Designing a minibinder against a Lewinellaceae phosphatase domain

The target was a phosphotyrosine protein phosphatase I domain-containing protein from Lewinellaceae, and the sequence used may be just one domain of it. The site comprised exposed helix surfaces, neighbouring loops and the C-terminal tail. Binding was never measured; every structure and effect described here came from computational prediction.

Target sequence: MKKILILCHYNTARSQMAEGYLKFFAGNLALVHSAGVENKNLHPLAFEIMDEDNIDIKEQHPKLATKLLKNKYDYLITFGQDIPSALLKQVRAKKHLHLDVDDPTLSTLDMEESFRNVRETIKKFILKFIGQELMDPVTT

Starting binder, 80 residues: HKREVSPEELGEIYAAIRYMLARWPNMSQEEKEKSADELLEAFEFKVLEGVIKQIIKHEEDPKNIEHLKEILELVEKKAQ

Here is the predicted structure of the unmutated complex.
């Protein structure tokens, strides 16, 4: 079982979507936590957009990264460019993976479309992560 | 003739099986048959078999193990 921390700035959308996918797909392969630099409420569109893909994140809640620094992780996954390097240096992880994806809560035009696009980007990243890092190779 | 399955394909198959597993208790036999046909249209049986067996190996819930074995058996039957 791999210990995974998922981190973004607010922990209200991107990292919550990633936590939802990783928990659902990885099952017993991973113990998953997500956190943020700042603490806000779970964004309602994050719940709605994940529900459209049949992933229920209703019981997930935002957490502050500073409360999770005592743990050791196998993987740190980060989203976006707005995480302080000083915080990243305090996270004890064997491997750090990063996806540069914008915060959809800051979209000024079509926020639902922005959430769906970010959701799909994160989904593809998480599925590749599972296949690459959590599964044994398969040959035919 | 052997090929190594890419991480992207492994992840896609893994997700497809997890979605199917979640739905399995509420699916009719017709829906189960259609879903198995769709898996075989998208992926080779030997790859599906390999992935399903890995999921079973790590699964702890007896109901899920039973359902995964039912999925594997159905896919195996249709691949023949």
């Amino acid at each position: 079982m791999k210990k995974i921390l998922i981190l973004c700035h607010y922990n209200t959308a991107r990292s919550q979507m990633a936590e939802g996918y990783l928990k659902f797909f990885a099952g017993n392969l991973a113990l998953v936590h997500s956190a943020g630099v700042e603490n806000k409420n779970l964004h309602p569109l994050a719940f709605e957009i994940m529900d459209e893909d049949n992933i229920d994140i209703k019981e997930q809640h935002p957490k502050l990264a500073t409360k999770l620094l005592k743990n050791k992780y196998d993987y740190l996954i980060t989203f976006g460019q707005d995480i302080p390097s000083a915080l990243l240096k305090q996270v004890r992880a064997k491997k750090h993976l990063h996806l540069d994806v914008d915060d959809p809560t800051l979209s000024t035009l079509d926020m639902e479309e922005s959430f769906r696009n970010v959701r799909e980007t994160i989904k593809k990243f998480i599925l590749k992560f599972i296949g690459q890092e959590l599964m044994d190779p398969v040959t035919t | 003739h052997k090929r190594e399955v890419s991480p992207e394909e492994l992840g896609e198959i893994y997700a497809a099986i997890r979605y199917m597993l979640a739905r399995w208790p509420n699916m009719s036999q017709e829906e189960k048959e259609k879903s198995a046909d769709e898996l075989l249209e998208a992926f080779e049986f030997k790859v599906l078999e390999g992935v399903i067996k890995q999921i079973i190996k790590h699964e702890e819930d007896p109901k899920n193990i039973e359902h995964l074995k039912e999925i594997l058996e159905l896919v195996e039957k249709k691949a023949q």

The binder's first helix lay across target F24, F25 and L127. Its N-terminal loop paired backbone to backbone with target V138 and T140, while its third helix met target M135, D136, N28 and L29. Each variant was made from the working design, the best up to that point, and compared with it.

1. A15I, in the first helix, scored far below the working design. Isoleucine touched target F25 and L127 just as alanine had. Binder Y14 gained hydrogen bonds to the target backbone, but binder Y19 lost its bond to target D53. A bulky side chain branching so near the backbone probably forced the helix to sit differently.

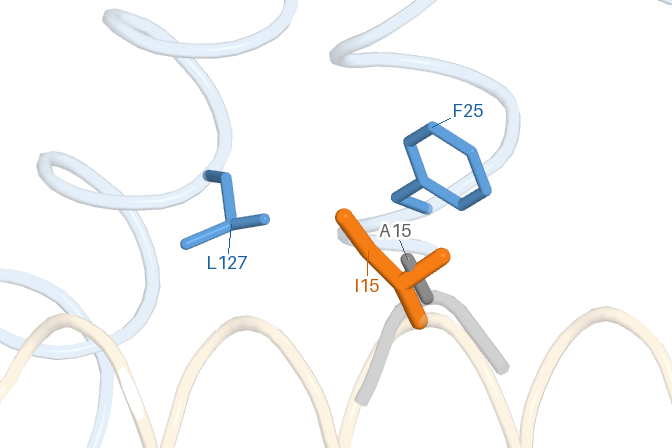
A15I beside target F25 and L127, with the old side chain gray, the new one orange and target residues blue. In every panel, a dashed line is a polar contact in that particular model; the text goes by what most predictions agree on, which may be fewer bonds.

2. E44I, in a binder loop, was predicted to be tolerated. Glutamate had only grazed target T140, whereas isoleucine rested against it, and binder K46 and V47 also made contact there. Extra contact with this terminal residue brought no evident benefit, and the mutation was not kept.

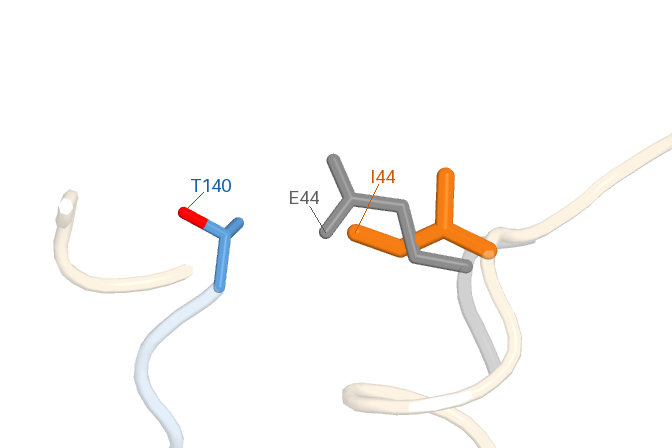
E44I with target T140.

3. With A15Y, predicted affinity decreased sharply. Tyrosine retained alanine's contacts with target F25 and L127 and reached K123. Binder Y19, one helical turn away, lost its contact with F25 and its hydrogen bonds to D53 and K123, bonding to target N54 instead. The new ring appeared to displace its neighbour.

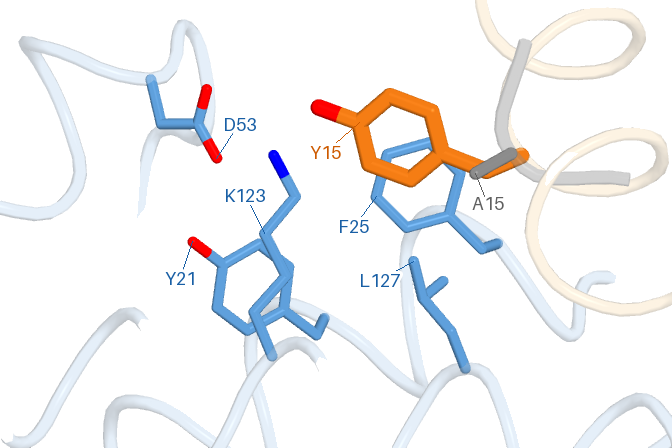
A15Y among target F25, D53, K123 and L127.

4. G11V, also in the first helix, was predicted to be highly damaging. Glycine had lain lightly against target L127 and G131. Valine pressed on L127, while binder E8 lost its salt bridge to target K128 and binder V51 left M135. Having no side chain probably let glycine bring the helix close to the target.

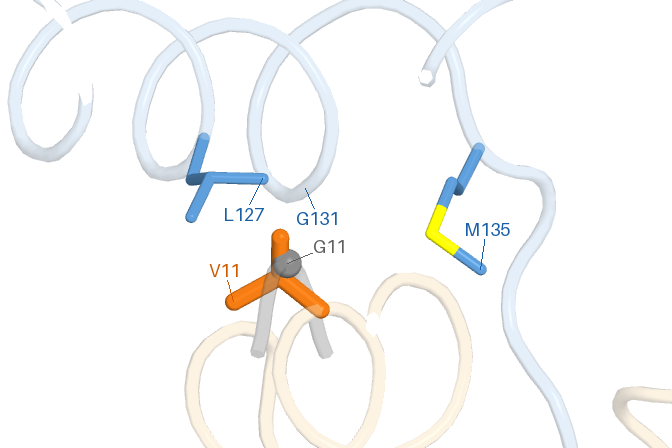
G11V near target L127, G131 and M135.

5. E60Q, in the loop after the third helix, left computed binding about the same. Glutamine touched target N28 as glutamate had, although the hydrogen bond from the backbone of binder H58 to N28 disappeared. Neither that bond nor the negative charge seemed essential, and E60 stayed.

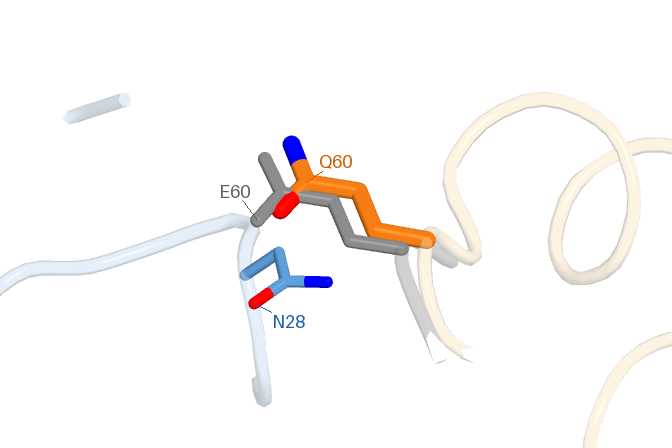
E60Q next to target N28.

6. Y19R, in the first helix, was predicted to strengthen binding. Tyrosine had contacted target F24 and F25 and hydrogen-bonded to D53 and K123. Arginine kept the F25 contact, formed a salt bridge with D53 and bonded to its backbone. Pairing with the acid apparently outweighed the loss of the F24 contact and the nearness of positively charged K123. This variant became the working design.

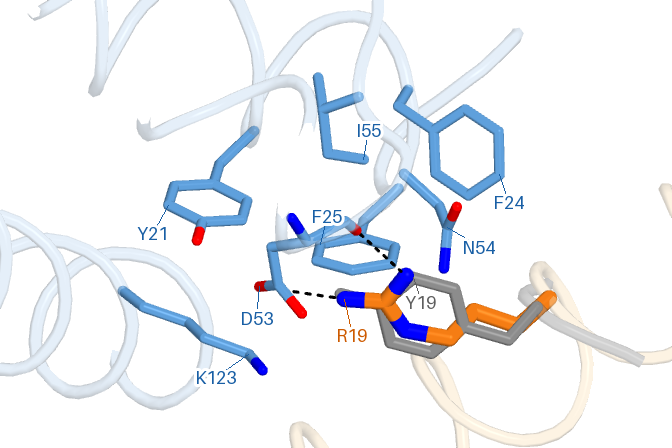
Y19R with target F24, F25, D53 and K123.

7. E60P produced no appreciable change in predicted affinity. Proline lay against target N28, which glutamate now only brushed, and binder V47 gained contact with T140. That this loop accepted even proline's constrained backbone suggested a permissive position at the edge of the site. The working design was unchanged.

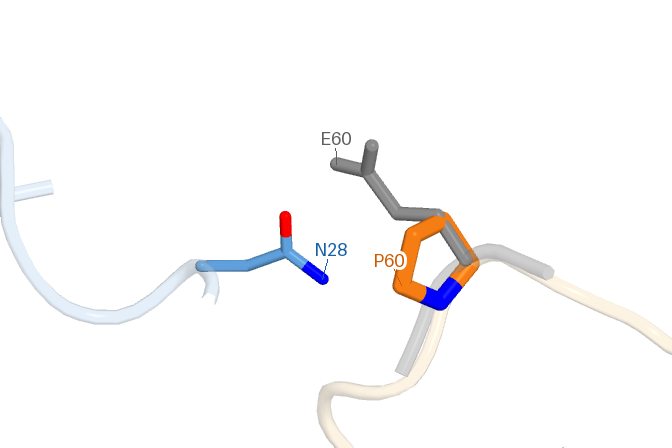
E60P beside target N28.

8. Computed binding went down steeply with R18W, in the first helix. Arginine had lain against target F25 and hydrogen-bonded to the backbone of F24. Tryptophan bonded to the F25 backbone instead and touched both F25 and N28. The contacts did not explain the loss, though a broad, rigid ring may fit this spot less well than a flexible cation.

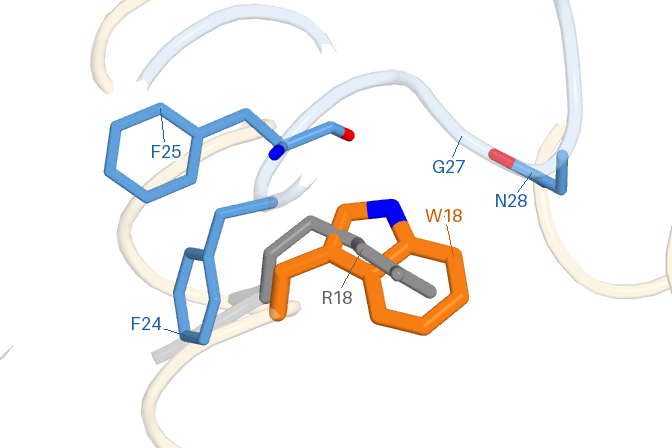
R18W with target F24, F25 and N28.

9. K46Q, in the third helix, scored level with the working design. Lysine and glutamine both made only glancing contact with target T140, so removing the positive charge probably disturbed little. The mutation was not carried forward.

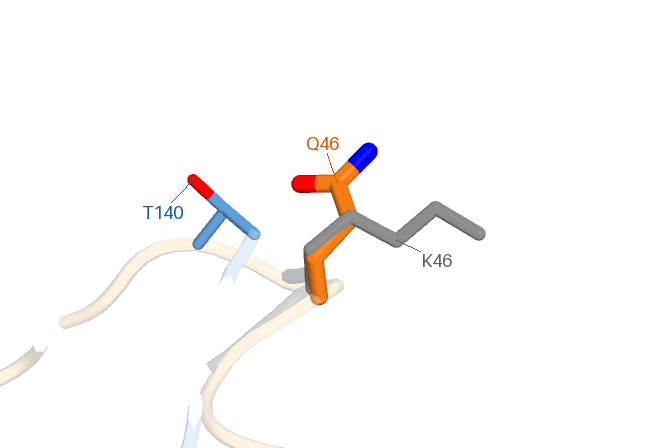
K46Q near target T140.

10. R18K was predicted to be advantageous. Lysine preserved the positive charge and the contact with target F25, while the hydrogen bond moved from the F24 backbone to that of F25. Binder A22 lost touch with F24. Tryptophan had made the same switch of bond, so that alone could not explain the gain; lysine's slimmer tip may have fitted better. K18 entered the working design.

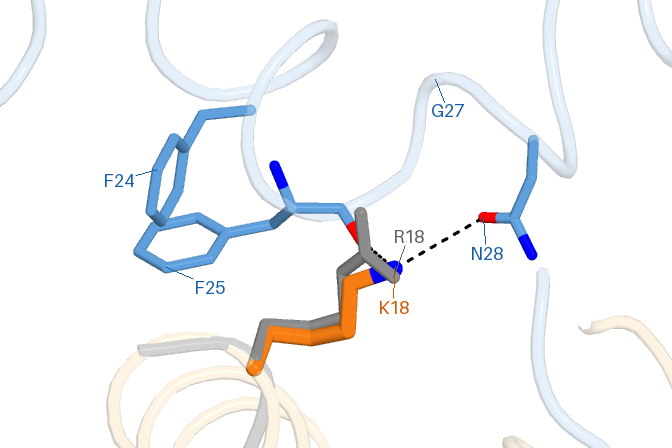
R18K with target F24, F25 and N28.

11. Q54V, in the third helix, was predicted to weaken binding greatly. Glutamine had hydrogen-bonded to the backbone of target D136. Valine touched M135 and D136, but its hydrocarbon side chain could not supply that bond. Binder V51 also left M135, and K18 lost its bond to F25. A new salt bridge from binder K57 to D136 evidently did not compensate.

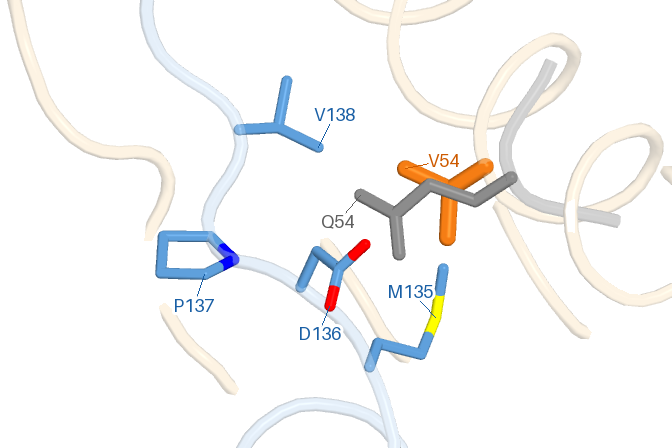
Q54V against target M135 and D136.

12. G11V, tried again with R19 and K18 in place, scored far below the working design. Valine once more met target L127, and binder E8 once more lost its salt bridge to K128. This time binder A15 also lost contact with L127. The repeated result supported the idea that added bulk here props the helix away from the target.

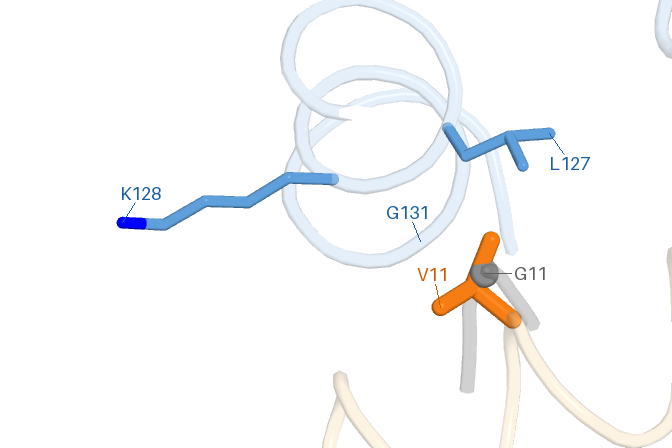
G11V with target L127, K128 and G131.

13. Predicted affinity decreased with Q54E, though less than with valine. Glutamate touched target M135 and D136 but lost glutamine's backbone hydrogen bond and put a negative charge beside acidic D136. The salt bridge from binder K57 to D136 appeared again. Since glutamate is almost the same shape as glutamine, the result pointed to a need for the neutral amide, which can donate a hydrogen bond.

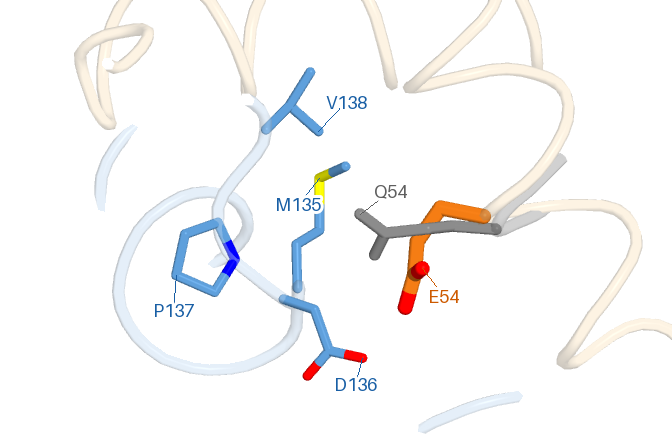
Q54E beside target M135 and D136.

14. K46R had essentially no effect on computed binding. Lysine had no persistent target contact in the working design, and arginine only skimmed T140. As with glutamine, the position seemed too peripheral for the exchange to matter, and K46 remained.

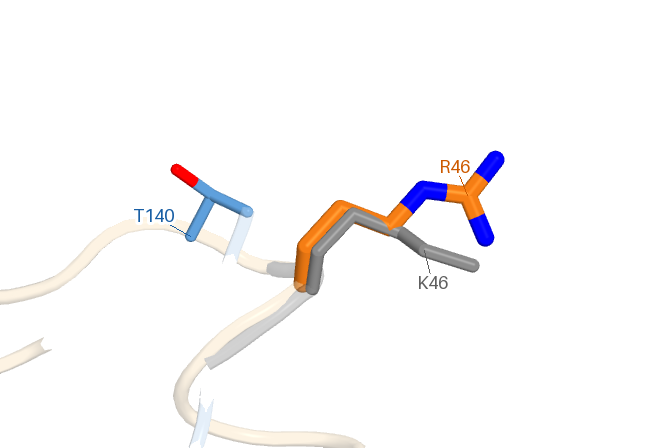
K46R near target T140.

15. E4D, A15L and K18Q together were predicted to be severely damaging. In the N-terminal loop, aspartate turned a faint contact with the target's tail into a hydrogen bond to T139. Leucine kept alanine's contacts with F25 and L127, while glutamine stayed against F25 but lost lysine's charge and backbone bond. Binder H58 lost its bond to N28. Crowding at position 15 would agree with the isoleucine and tyrosine results, but no mutation could be singled out.

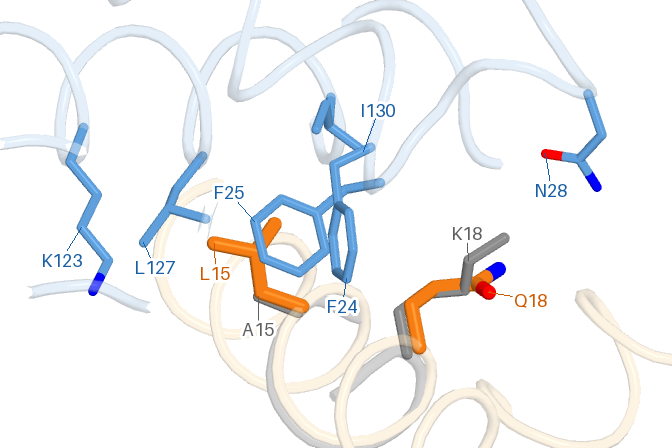
A15L and K18Q with target F24, F25 and L127.

16. The combination of R3A, P7N and L10F scored below the working design. Alanine preserved the backbone pairing with target T140, as expected for a bond that needs no side chain. In the first helix, asparagine touched Q132 as proline had, and phenylalanine added G131 to leucine's contacts with M135 and V138. However, binder E8 lost its salt bridge to K128, and K18 its bond to F25. The larger ring may have shifted the helix, although the effects were not separated.

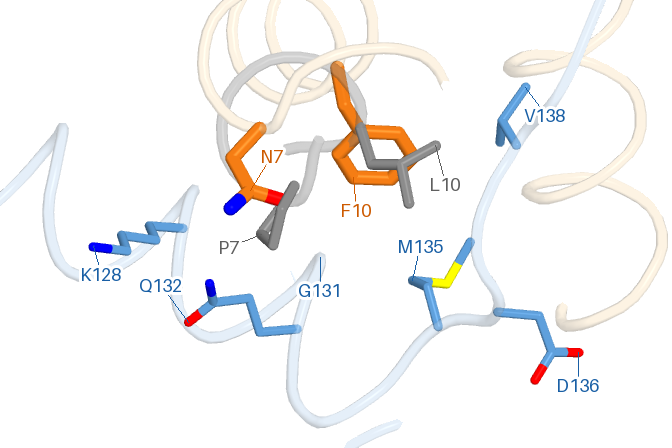
L10F and P7N near target G131, Q132, M135 and V138.

17. With E4P, K46Y and E59I, computed binding went down by a large margin. None of the new side chains held a target contact, and the old ones had made weak contacts at most. Yet binder R3 and V5 lost their backbone pairing with target T140 and V138. Proline, lying between them, may have distorted that stretch, but it was not tested alone.

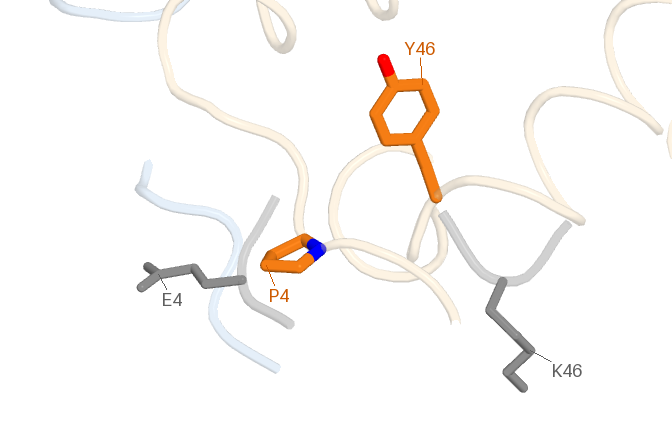
E4P and K46Y, with the old binder laid onto the new pose and no target residue close enough to draw.

18. I13T, Y14R and G50A jointly increased predicted affinity. In the first helix, position 13 made no lasting target contact before or after. Y14 had lain against target F25, L29, I130 and M135; arginine kept L29 and M135, added A26 and hydrogen-bonded to the backbones of F25 and A26. In the third helix, alanine settled against V138, which glycine had scarcely reached. Binder K18 lost its bond to F25 but, along with A22, gained contact with F24. Arginine's bonds and alanine's methyl group were both plausible contributors, and all three mutations passed into the working design.

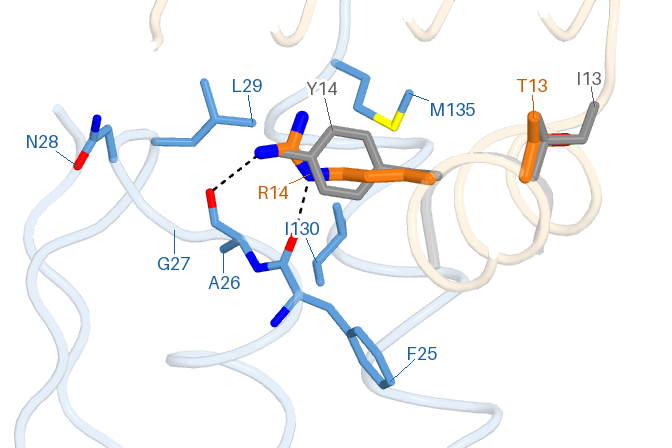
Y14R and I13T, with target F25, A26, L29 and M135.

19. A15E was predicted to be tolerated. Glutamate retained the contacts with target F25 and L127 and added a salt bridge to K123, while binder R14 gained contact with F25. Size alone therefore did not govern position 15. A flexible side chain with a charged partner may have offset the crowding inferred for the bulky hydrophobic residues. With no clear gain, alanine stayed.

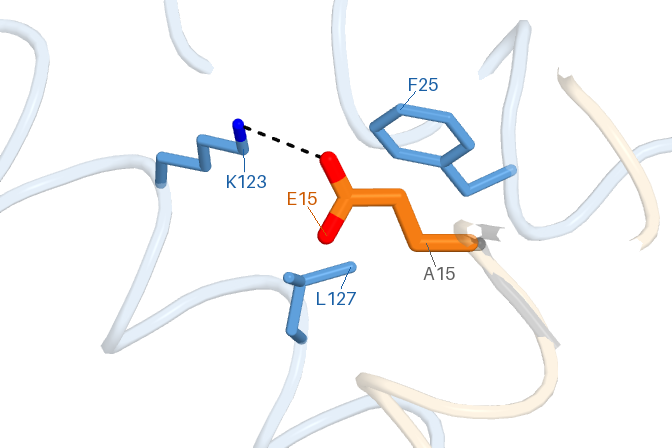
A15E with target F25, K123 and L127.

The best design overall was variant 18, which carried I13T, Y14R, R18K, Y19R and G50A. It scored far above the starting binder, and its interface was predicted with confidence.

Final sequence: HKREVSPEELGETRAAIKRMLARWPNMSQEEKEKSADELLEAFEFKVLEAVIKQIIKHEEDPKNIEHLKEILELVEKKAQ

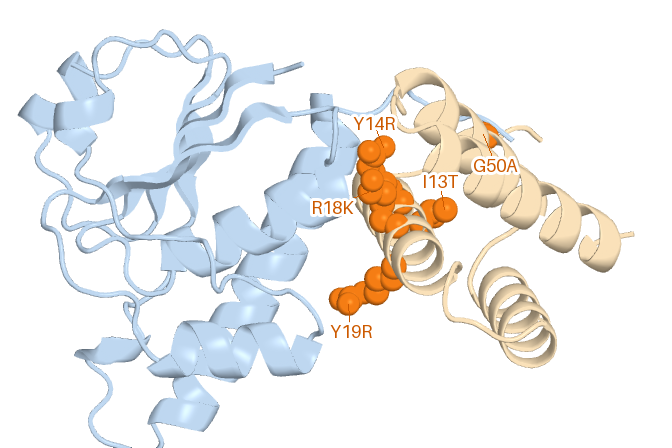
The final complex, with the target pale blue, the binder pale orange and the side chains that differ from the start as orange spheres.

For this target, the predictions favored a closely seated first helix, with glycine at binder position 11 and alanine, or equally glutamate, at 15. Further along, they favored long, flexible cations: arginine at 19 to pair with target D53, and lysine at 18 against F24 and F25. Arginine at 14, bonding to the F25 and A26 backbones, and alanine at 50, against V138, were favored as part of a combination.

Around the target's tail, the favored designs kept glutamine at binder position 54 to bond with the D136 backbone, hydrophobic L10 and V51 against M135, and the backbone pairing of R3 and V5. They also kept the salt bridge from binder E8 to target K128. Positions 44, 46 and 60 accepted the single mutations tried without predicted benefit. The predictions argued against valine at 11, bulky hydrophobic residues at 15, tryptophan at 18, valine or an acid at 54, and changes that break the backbone pairing with the tail.